Minibinder mutations against a viral metagenome eIF4E

Target, eukaryotic translation initiation factor 4E from a viral metagenome: MSNSNLKYNWKIWYHAEKDNWKLTGYKHIYTIQTANDFWKFYNNWDKVGGITNKHFFVMKDDITPIWEDQKNINGGCWSFKISEDQVDELWDDISIYLVCDILCPTISDEIVGISICLKKNSNCIVKIWNNNSKNNSLKLLNENILKKWGTDIIYIAHIPNIIN

Starting binder, 80 residues: MSEEEESEEEEEEEEEQALVMEVFSKLQKKKSASSKLEVVKELFKGATPEQRRVIKVAALLFMFKGANGSERRLYEDFFQ

Predicted complex (target, then binder):
Amino acid sequence: MSNSNLKYNWKIWYHAEKDNWKLTGYKHIYTIQTANDFWKFYNNWDKVGGITNKHFFVMKDDITPIWEDQKNINGGCWSFKISEDQVDELWDDISIYLVCDILCPTISDEIVGISICLKKNSNCIVKIWNNNSKNNSLKLLNENILKKWGTDIIYIAHIPNIIN
Amino acid sequence: MSEEEESEEEEEEEEEQALVMEVFSKLQKKKSASSKLEVVKELFKGATPEQRRVIKVAALLFMFKGANGSERRLYEDFFQ
């Protein structure tokens, strides 16, 4: 099969354990290397919507889904608050832009992953992770994402610092 | 890495990102599977081998979103 490799490999993790937030509490469940790998996984994504209080992470290469990790600790997240009705479409859009390396074009090398948390109360949180909290402007997000999804986004650094 | 190599990598990345955005922009204007495939054929005509790879990846990711089973089979056959 004539597969096209993505620019980076993307590991999918999930976390469902109540009290274990060390790496051992996260499960690496899939690796996306090609556009075909992407759709093999995402065609089965409907299972995510039935798993309350679980977190899924799509992380670049070997970067772990731990904010304390050396590769993550100086960054933060653009956080989208989104309803259950809309979260699947947002997640698909953000995931496609992520793996095409256009989610934040001018700082694409700083983008390390995305995550989704599905809550019981119809509130969903989608996050875009970067590794440099100095680059925190909403304007750094791709304009197509902002046009379609650009309400209720905030950036939260993992560690508060004085330039925030 | 030398300053010259970093500048060349940045230009290549900008060109690839622009090409991905062009692919998405042109495909979103088309409704049918066959018209989307014609867009990809036209993009390939002037493309280098590296540009063809970028176009193929972007097109696969964009076109499979929301595609039904017969559309997916058509796209799989085309990109085979």

The site on the target combined two helical stretches, around A35 to N43 and E89 to C100, with the N-terminal tail and the loop holding D101, I102 and P105. The binder faced it mainly with helices 1 and 3. All structures and binding outcomes here were predicted by computer, not measured.

Variant 1. L60K/L61I changed two helix 3 residues: L60 rested on target A35, and L61 on target A35, F38, V99 and C100. Predicted affinity decreased. K60 added hydrogen bonds to target S4 and N36, and I61 also reached target L6 and I96, but binder V20 lost target C100. Isoleucine's branching near the backbone may have fitted poorly, though the mutations were not separated here.

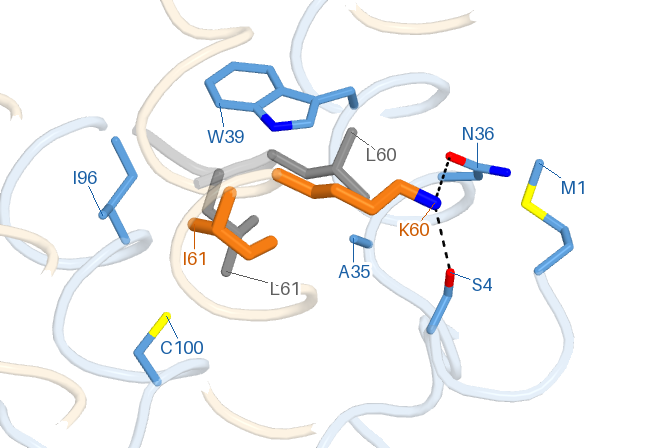
L60K/L61I with target A35, N36, I96 and C100; in close-ups, old side chains are gray, new ones orange and target residues blue. The close-ups each come from a single predicted structure, whose polar contacts are dashed; some don't hold up in repeat predictions, and the text doesn't count them.

Variant 2. L61V shortened the leucine in that hydrophobic patch. The binder was predicted to bind much more loosely. V61 kept the same neighbors and added target I96, but its backbone hydrogen bond to target W39 disappeared. Valine probably filled the space less well.

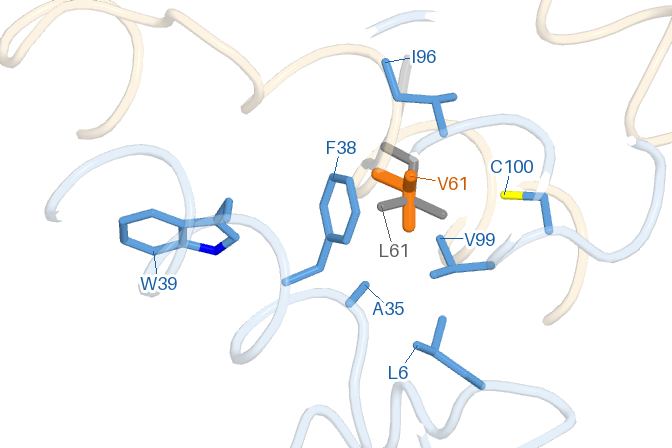
L61V with target A35, F38, W39 and V99.

Variant 3. F24W/K56P altered F24 in helix 1, which lay against target I96, Y97 and I102, and K56 in helix 3, which grazed target N3 and S4. Modelled binding deteriorated sharply. W24 touched only target Y97 and N144, and P56 had no lasting contact. Lost hydrophobic packing or proline's disruption of the helix could explain this.

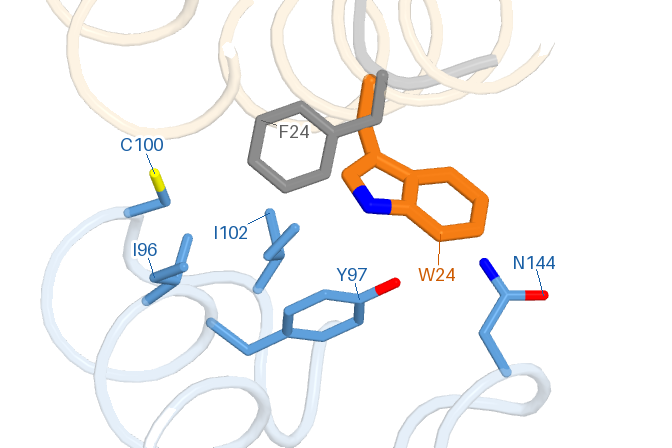
F24W with target I96, Y97, I102 and N144.

Variant 4. K56T/K65L replaced K56 and the loop residue K65, which lay across target W39 and I96 and formed a salt bridge with target D93. Expected affinity fell steeply. No reliable bound arrangement emerged, so contacts could not explain the result, although removing the D93 charge pairing was a plausible cause.

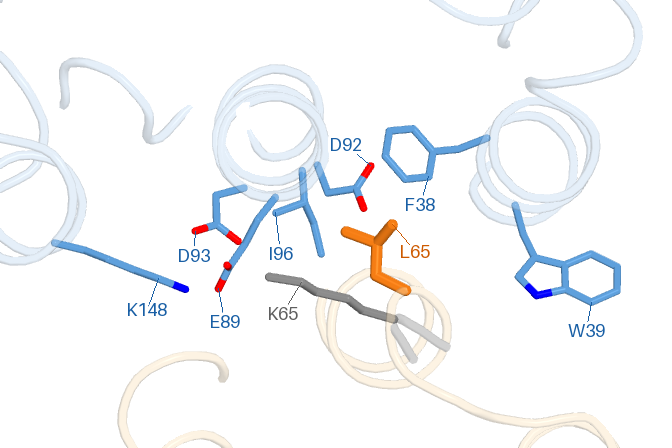
K65L with target W39, D93 and I96.

Variant 5. F64G removed a helix 3 ring that leaned on target W39. The binder was predicted to bind more tightly, and this became the best design so far, carrying F64G forward. G64 scarcely met W39, while binder K65 gained a salt bridge with target E89. Less bulk, or glycine's flexibility at the helix end, may have let the adjoining loop settle better.

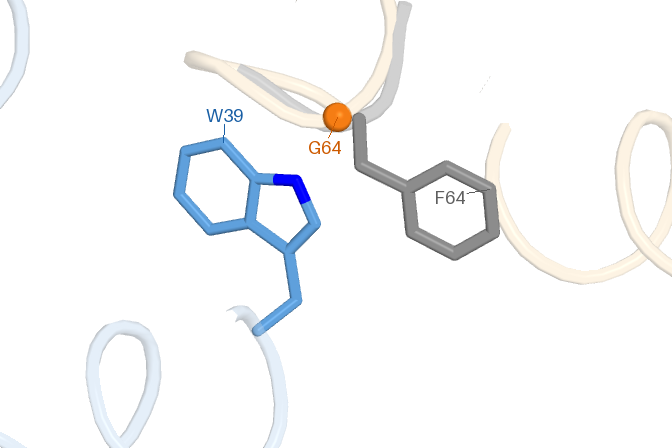
F64G with target W39.

Variant 6. R53G/L60Y changed helix 3 at R53, which hydrogen-bonded to the backbone of target N5, and at L60, beside target A35. Computed binding remained comparable, and neither mutation was kept. G53 lost its contact, while Y60 spread over target A35, N36 and W39. The loss and gain may have cancelled, or both may have mattered little.

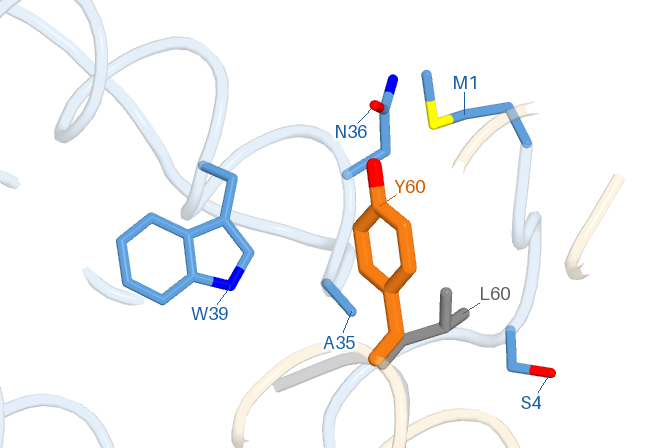
L60Y with target A35, N36 and W39.

Variant 7. L61F put an aromatic ring where leucine met target A35, F38, V99 and C100. Predicted affinity dropped greatly. The complex could not be modelled with confidence; the ring was perhaps too bulky for the space.

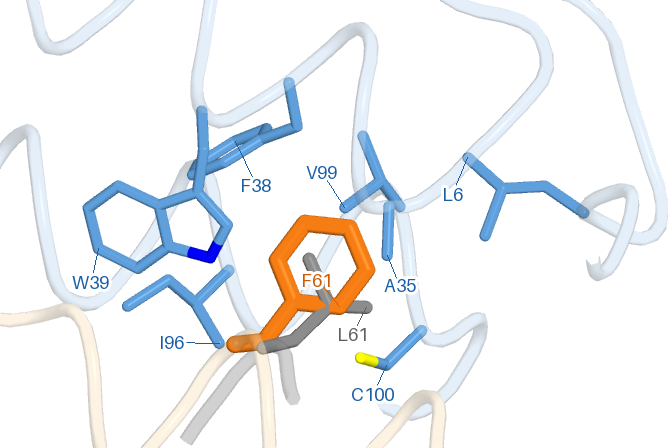
L61F with target A35, F38, V99 and C100.

Variant 8. Q17L replaced a helix 1 glutamine that hydrogen-bonded to target S108 and the backbone of target D101 and P105. The binder was expected to bind more loosely. L17 only rested against D101, and binder M21 shifted from target N142 to P105. Leucine's side chain cannot form hydrogen bonds, which probably accounted for the loss.

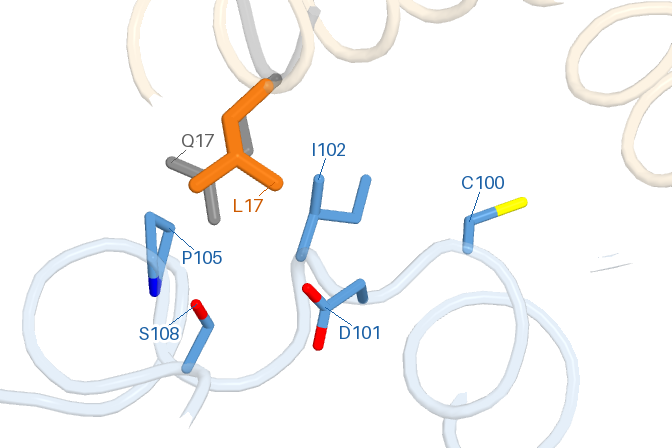
Q17L with target D101, P105 and S108.

Variant 9. A58V enlarged a helix 3 alanine that just brushed target C100. Modelled binding deteriorated greatly. V58 made no more contact, but helix 1 lost three interactions: binder E13, Q17 and V20 with target K7, I102 and C100, respectively. The added bulk may have displaced that helix.

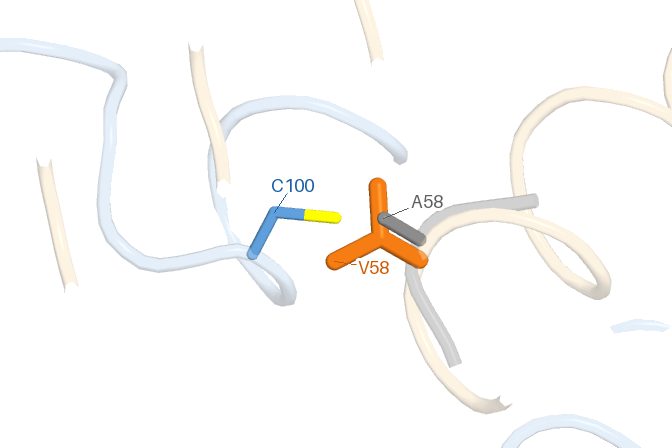
A58V with target C100.

Variant 10. L61H introduced a polar ring in place of the leucine beside target F38, V99 and C100. Expected affinity decreased sharply. No trustworthy placement was found, but histidine probably matched the patch in neither shape nor polarity.

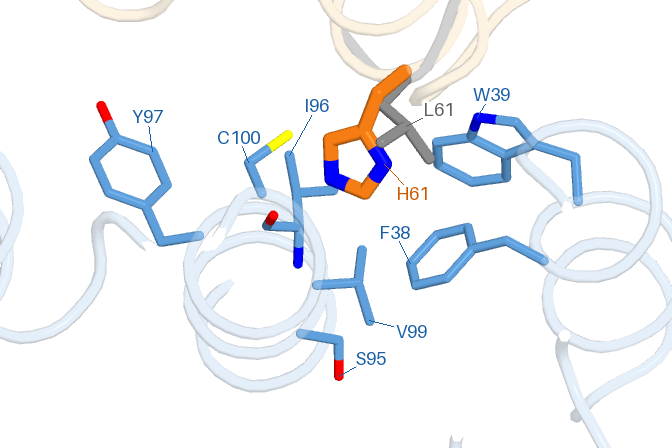
L61H laid onto the earlier design's pose, with target F38, V99 and C100.

Variant 11. L60V/E76Y changed L60, on target A35, and E76 in helix 4, which had no persistent target contact. The binder was predicted to bind less tightly. V60 kept A35 and Y76 reached target N36, but binder L61 lost its backbone hydrogen bond to target W39. Either mutation could have shifted helix 3.

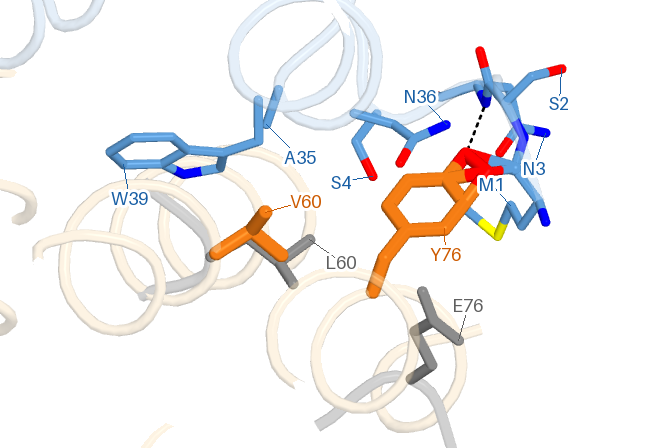
L60V/E76Y with target A35, N36 and W39.

Variant 12. K56R/L61S replaced K56, now hydrogen-bonded to target S2, and L61 in the hydrophobic patch. Computed binding became far weaker. Both new side chains only skimmed the target, and binder L60 lost its backbone hydrogen bond to target W39. Given the single mutations at 61, small, polar serine was the likelier cause.

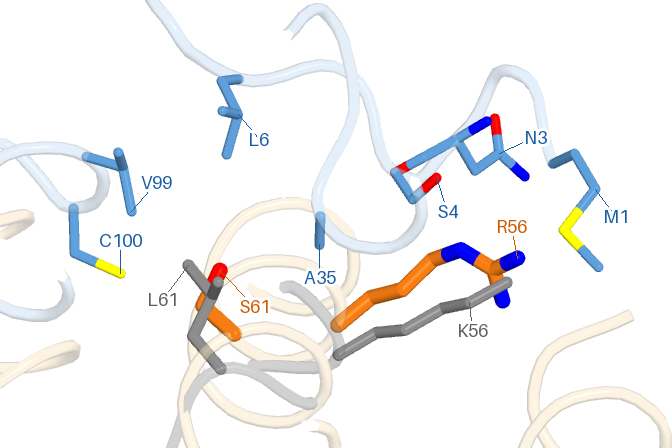
K56R/L61S with target N3, S4, V99 and C100.

Variant 13. K65Q/F79L changed K65, salt-bridged to target E89 and D93, and F79 in helix 4, in faint contact with target S2. Predicted affinity fell a long way. Q65 still lay on target W39 and I96 and hydrogen-bonded to D93, while L79 made no lasting contact. This suggested that a neutral hydrogen bond could not replace the charge, though F79L may have contributed.

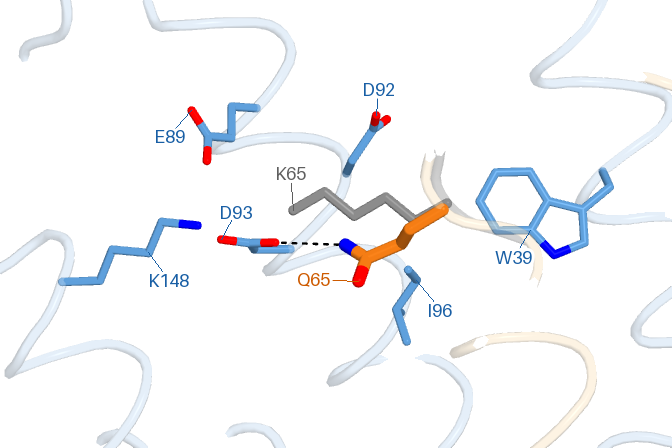
K65Q with target W39, E89, D93 and I96.

Variant 14. K65L, this time alone, replaced the lysine paired with target E89 and D93. The binder was predicted to bind far more loosely. L65 moved against target F38, Y42, D92 and I96, and binder L61 lost its backbone hydrogen bond to target W39. Hydrophobic contact apparently could not substitute for a positive charge beside these acidic residues.

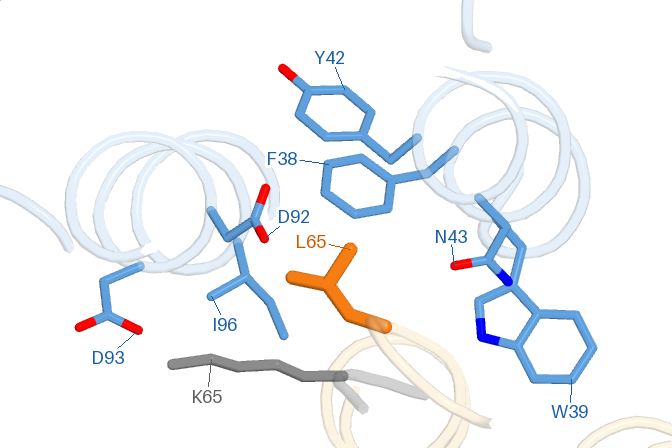
K65L with target F38, Y42, D92 and I96.

Variant 15. L60K, also alone, replaced the leucine on target A35. Modelled binding was about unchanged, and the mutation was not kept. K60 retained A35 and hydrogen-bonded to target N3 and N36. This tolerance pointed to L61I as the problem in variant 1, although that variant lacked F64G.

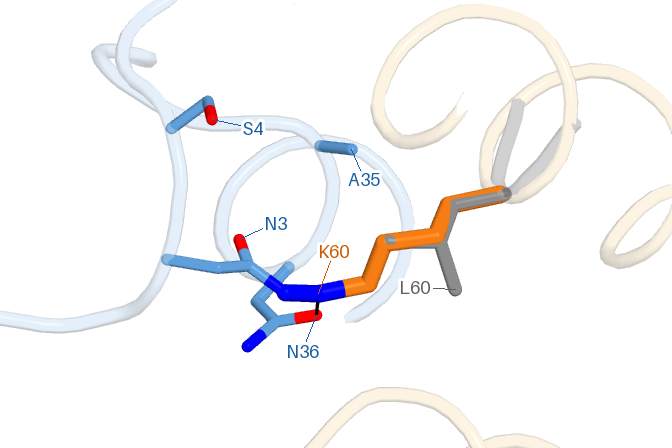
L60K with target N3, A35 and N36.

Variant 16. R53E/M63A reversed the charge of R53, which bonded to the backbone of target N5, and trimmed M63, a helix 3 residue with no stable target contact. Expected affinity decreased greatly. E53 hardly reached the target, and binder L61 and K65 lost their bonds to target W39 and E89, respectively. Since variant 6 tolerated losing R53, the negative charge or altered packing within the binder seemed likelier causes.

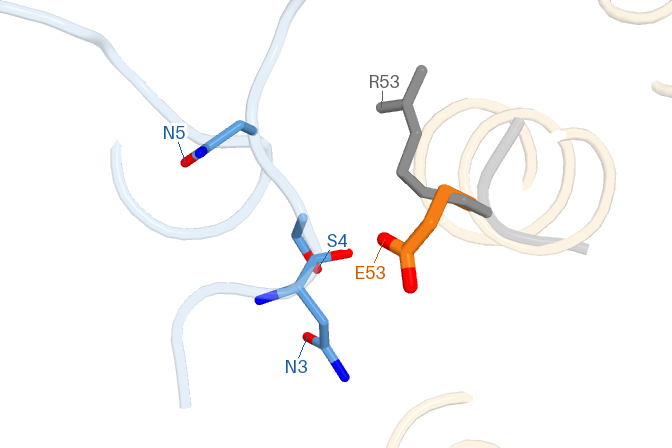
R53E with target N3, S4 and N5.

Variant 17. K56T/L60I replaced K56, hydrogen-bonded to target S2, and L60, on target A35. The binder was predicted to bind more tightly, so both mutations joined F64G in the best design so far. T56 settled on target S4, and I60 kept leucine's contacts. Binder R53, V57 and F79 gained contacts with target N3, L6 and S2, respectively. A closer fit to the target's tail may have helped, but neither mutation could be credited alone.

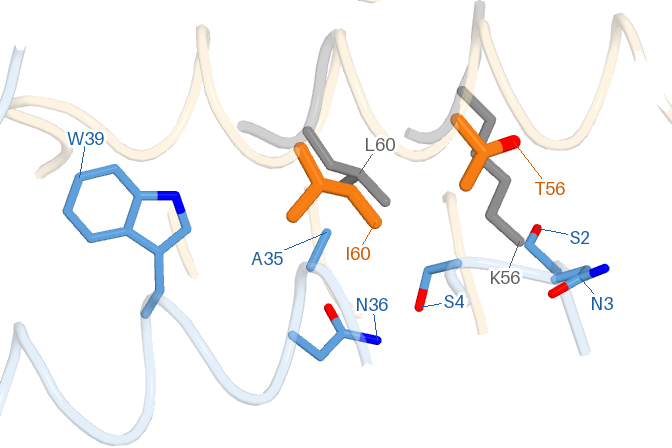
K56T/L60I with target S2, S4 and A35.

Variant 18. E13D shortened a helix 1 residue salt-bridged to target K7. Computed binding remained comparable, and the mutation was not kept. D13 preserved the bridge, so either side-chain length appeared sufficient.

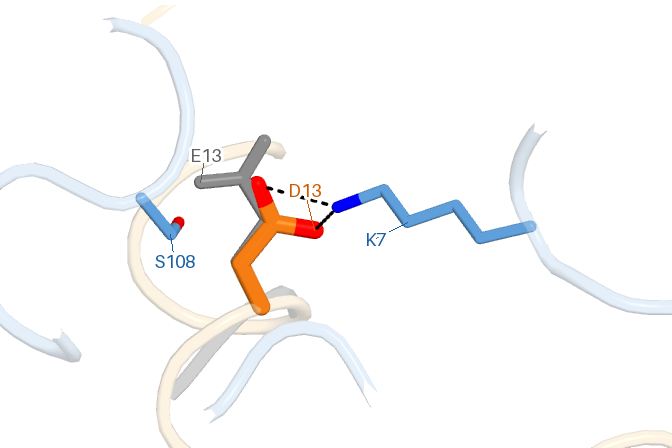
E13D with target K7 and S108.

The best design overall carried K56T/L60I/F64G and had a confidently modelled interface, with far better predicted binding than the starting binder.

Its sequence: MSEEEESEEEEEEEEEQALVMEVFSKLQKKKSASSKLEVVKELFKGATPEQRRVITVAAILFMGKGANGSERRLYEDFFQ

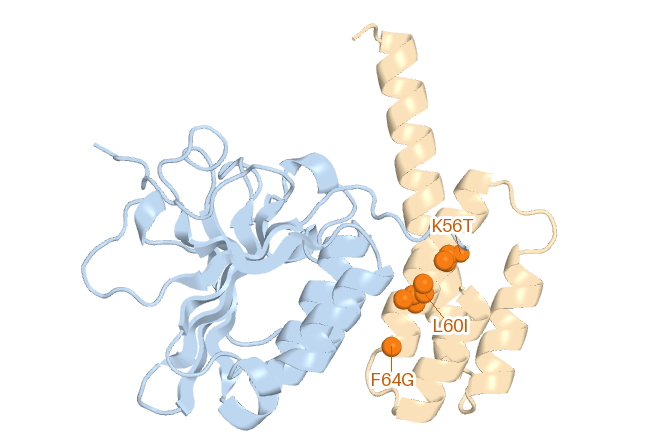
The whole final complex, with the target pale blue, the binder pale orange and side chains that differ from the start as orange spheres.

For this target, the predictions favored leucine at binder position 61, against target A35, F38, V99 and C100; smaller, beta-branched, aromatic and polar replacements all fared worse. They favored lysine at 65, lying across target W39 and I96 with its charge near D93, over neutral residues. On helix 1, they favored hydrogen-bonding glutamine at 17 and accepted either acidic residue at 13. Binder V20 and F24 supplied hydrophobic contact around target I102, though V20 was never mutated and F24 only in a pair.

The predictions also favored little bulk at binder positions 58 and 64: alanine over valine, and glycine over phenylalanine. Position 60 was more permissive, with isoleucine doing best alongside threonine at 56. Changes to avoid were those that crowded helix 3, removed the charge at 65 or disturbed the backbone hydrogen bonds from 60 and 61 to target W39.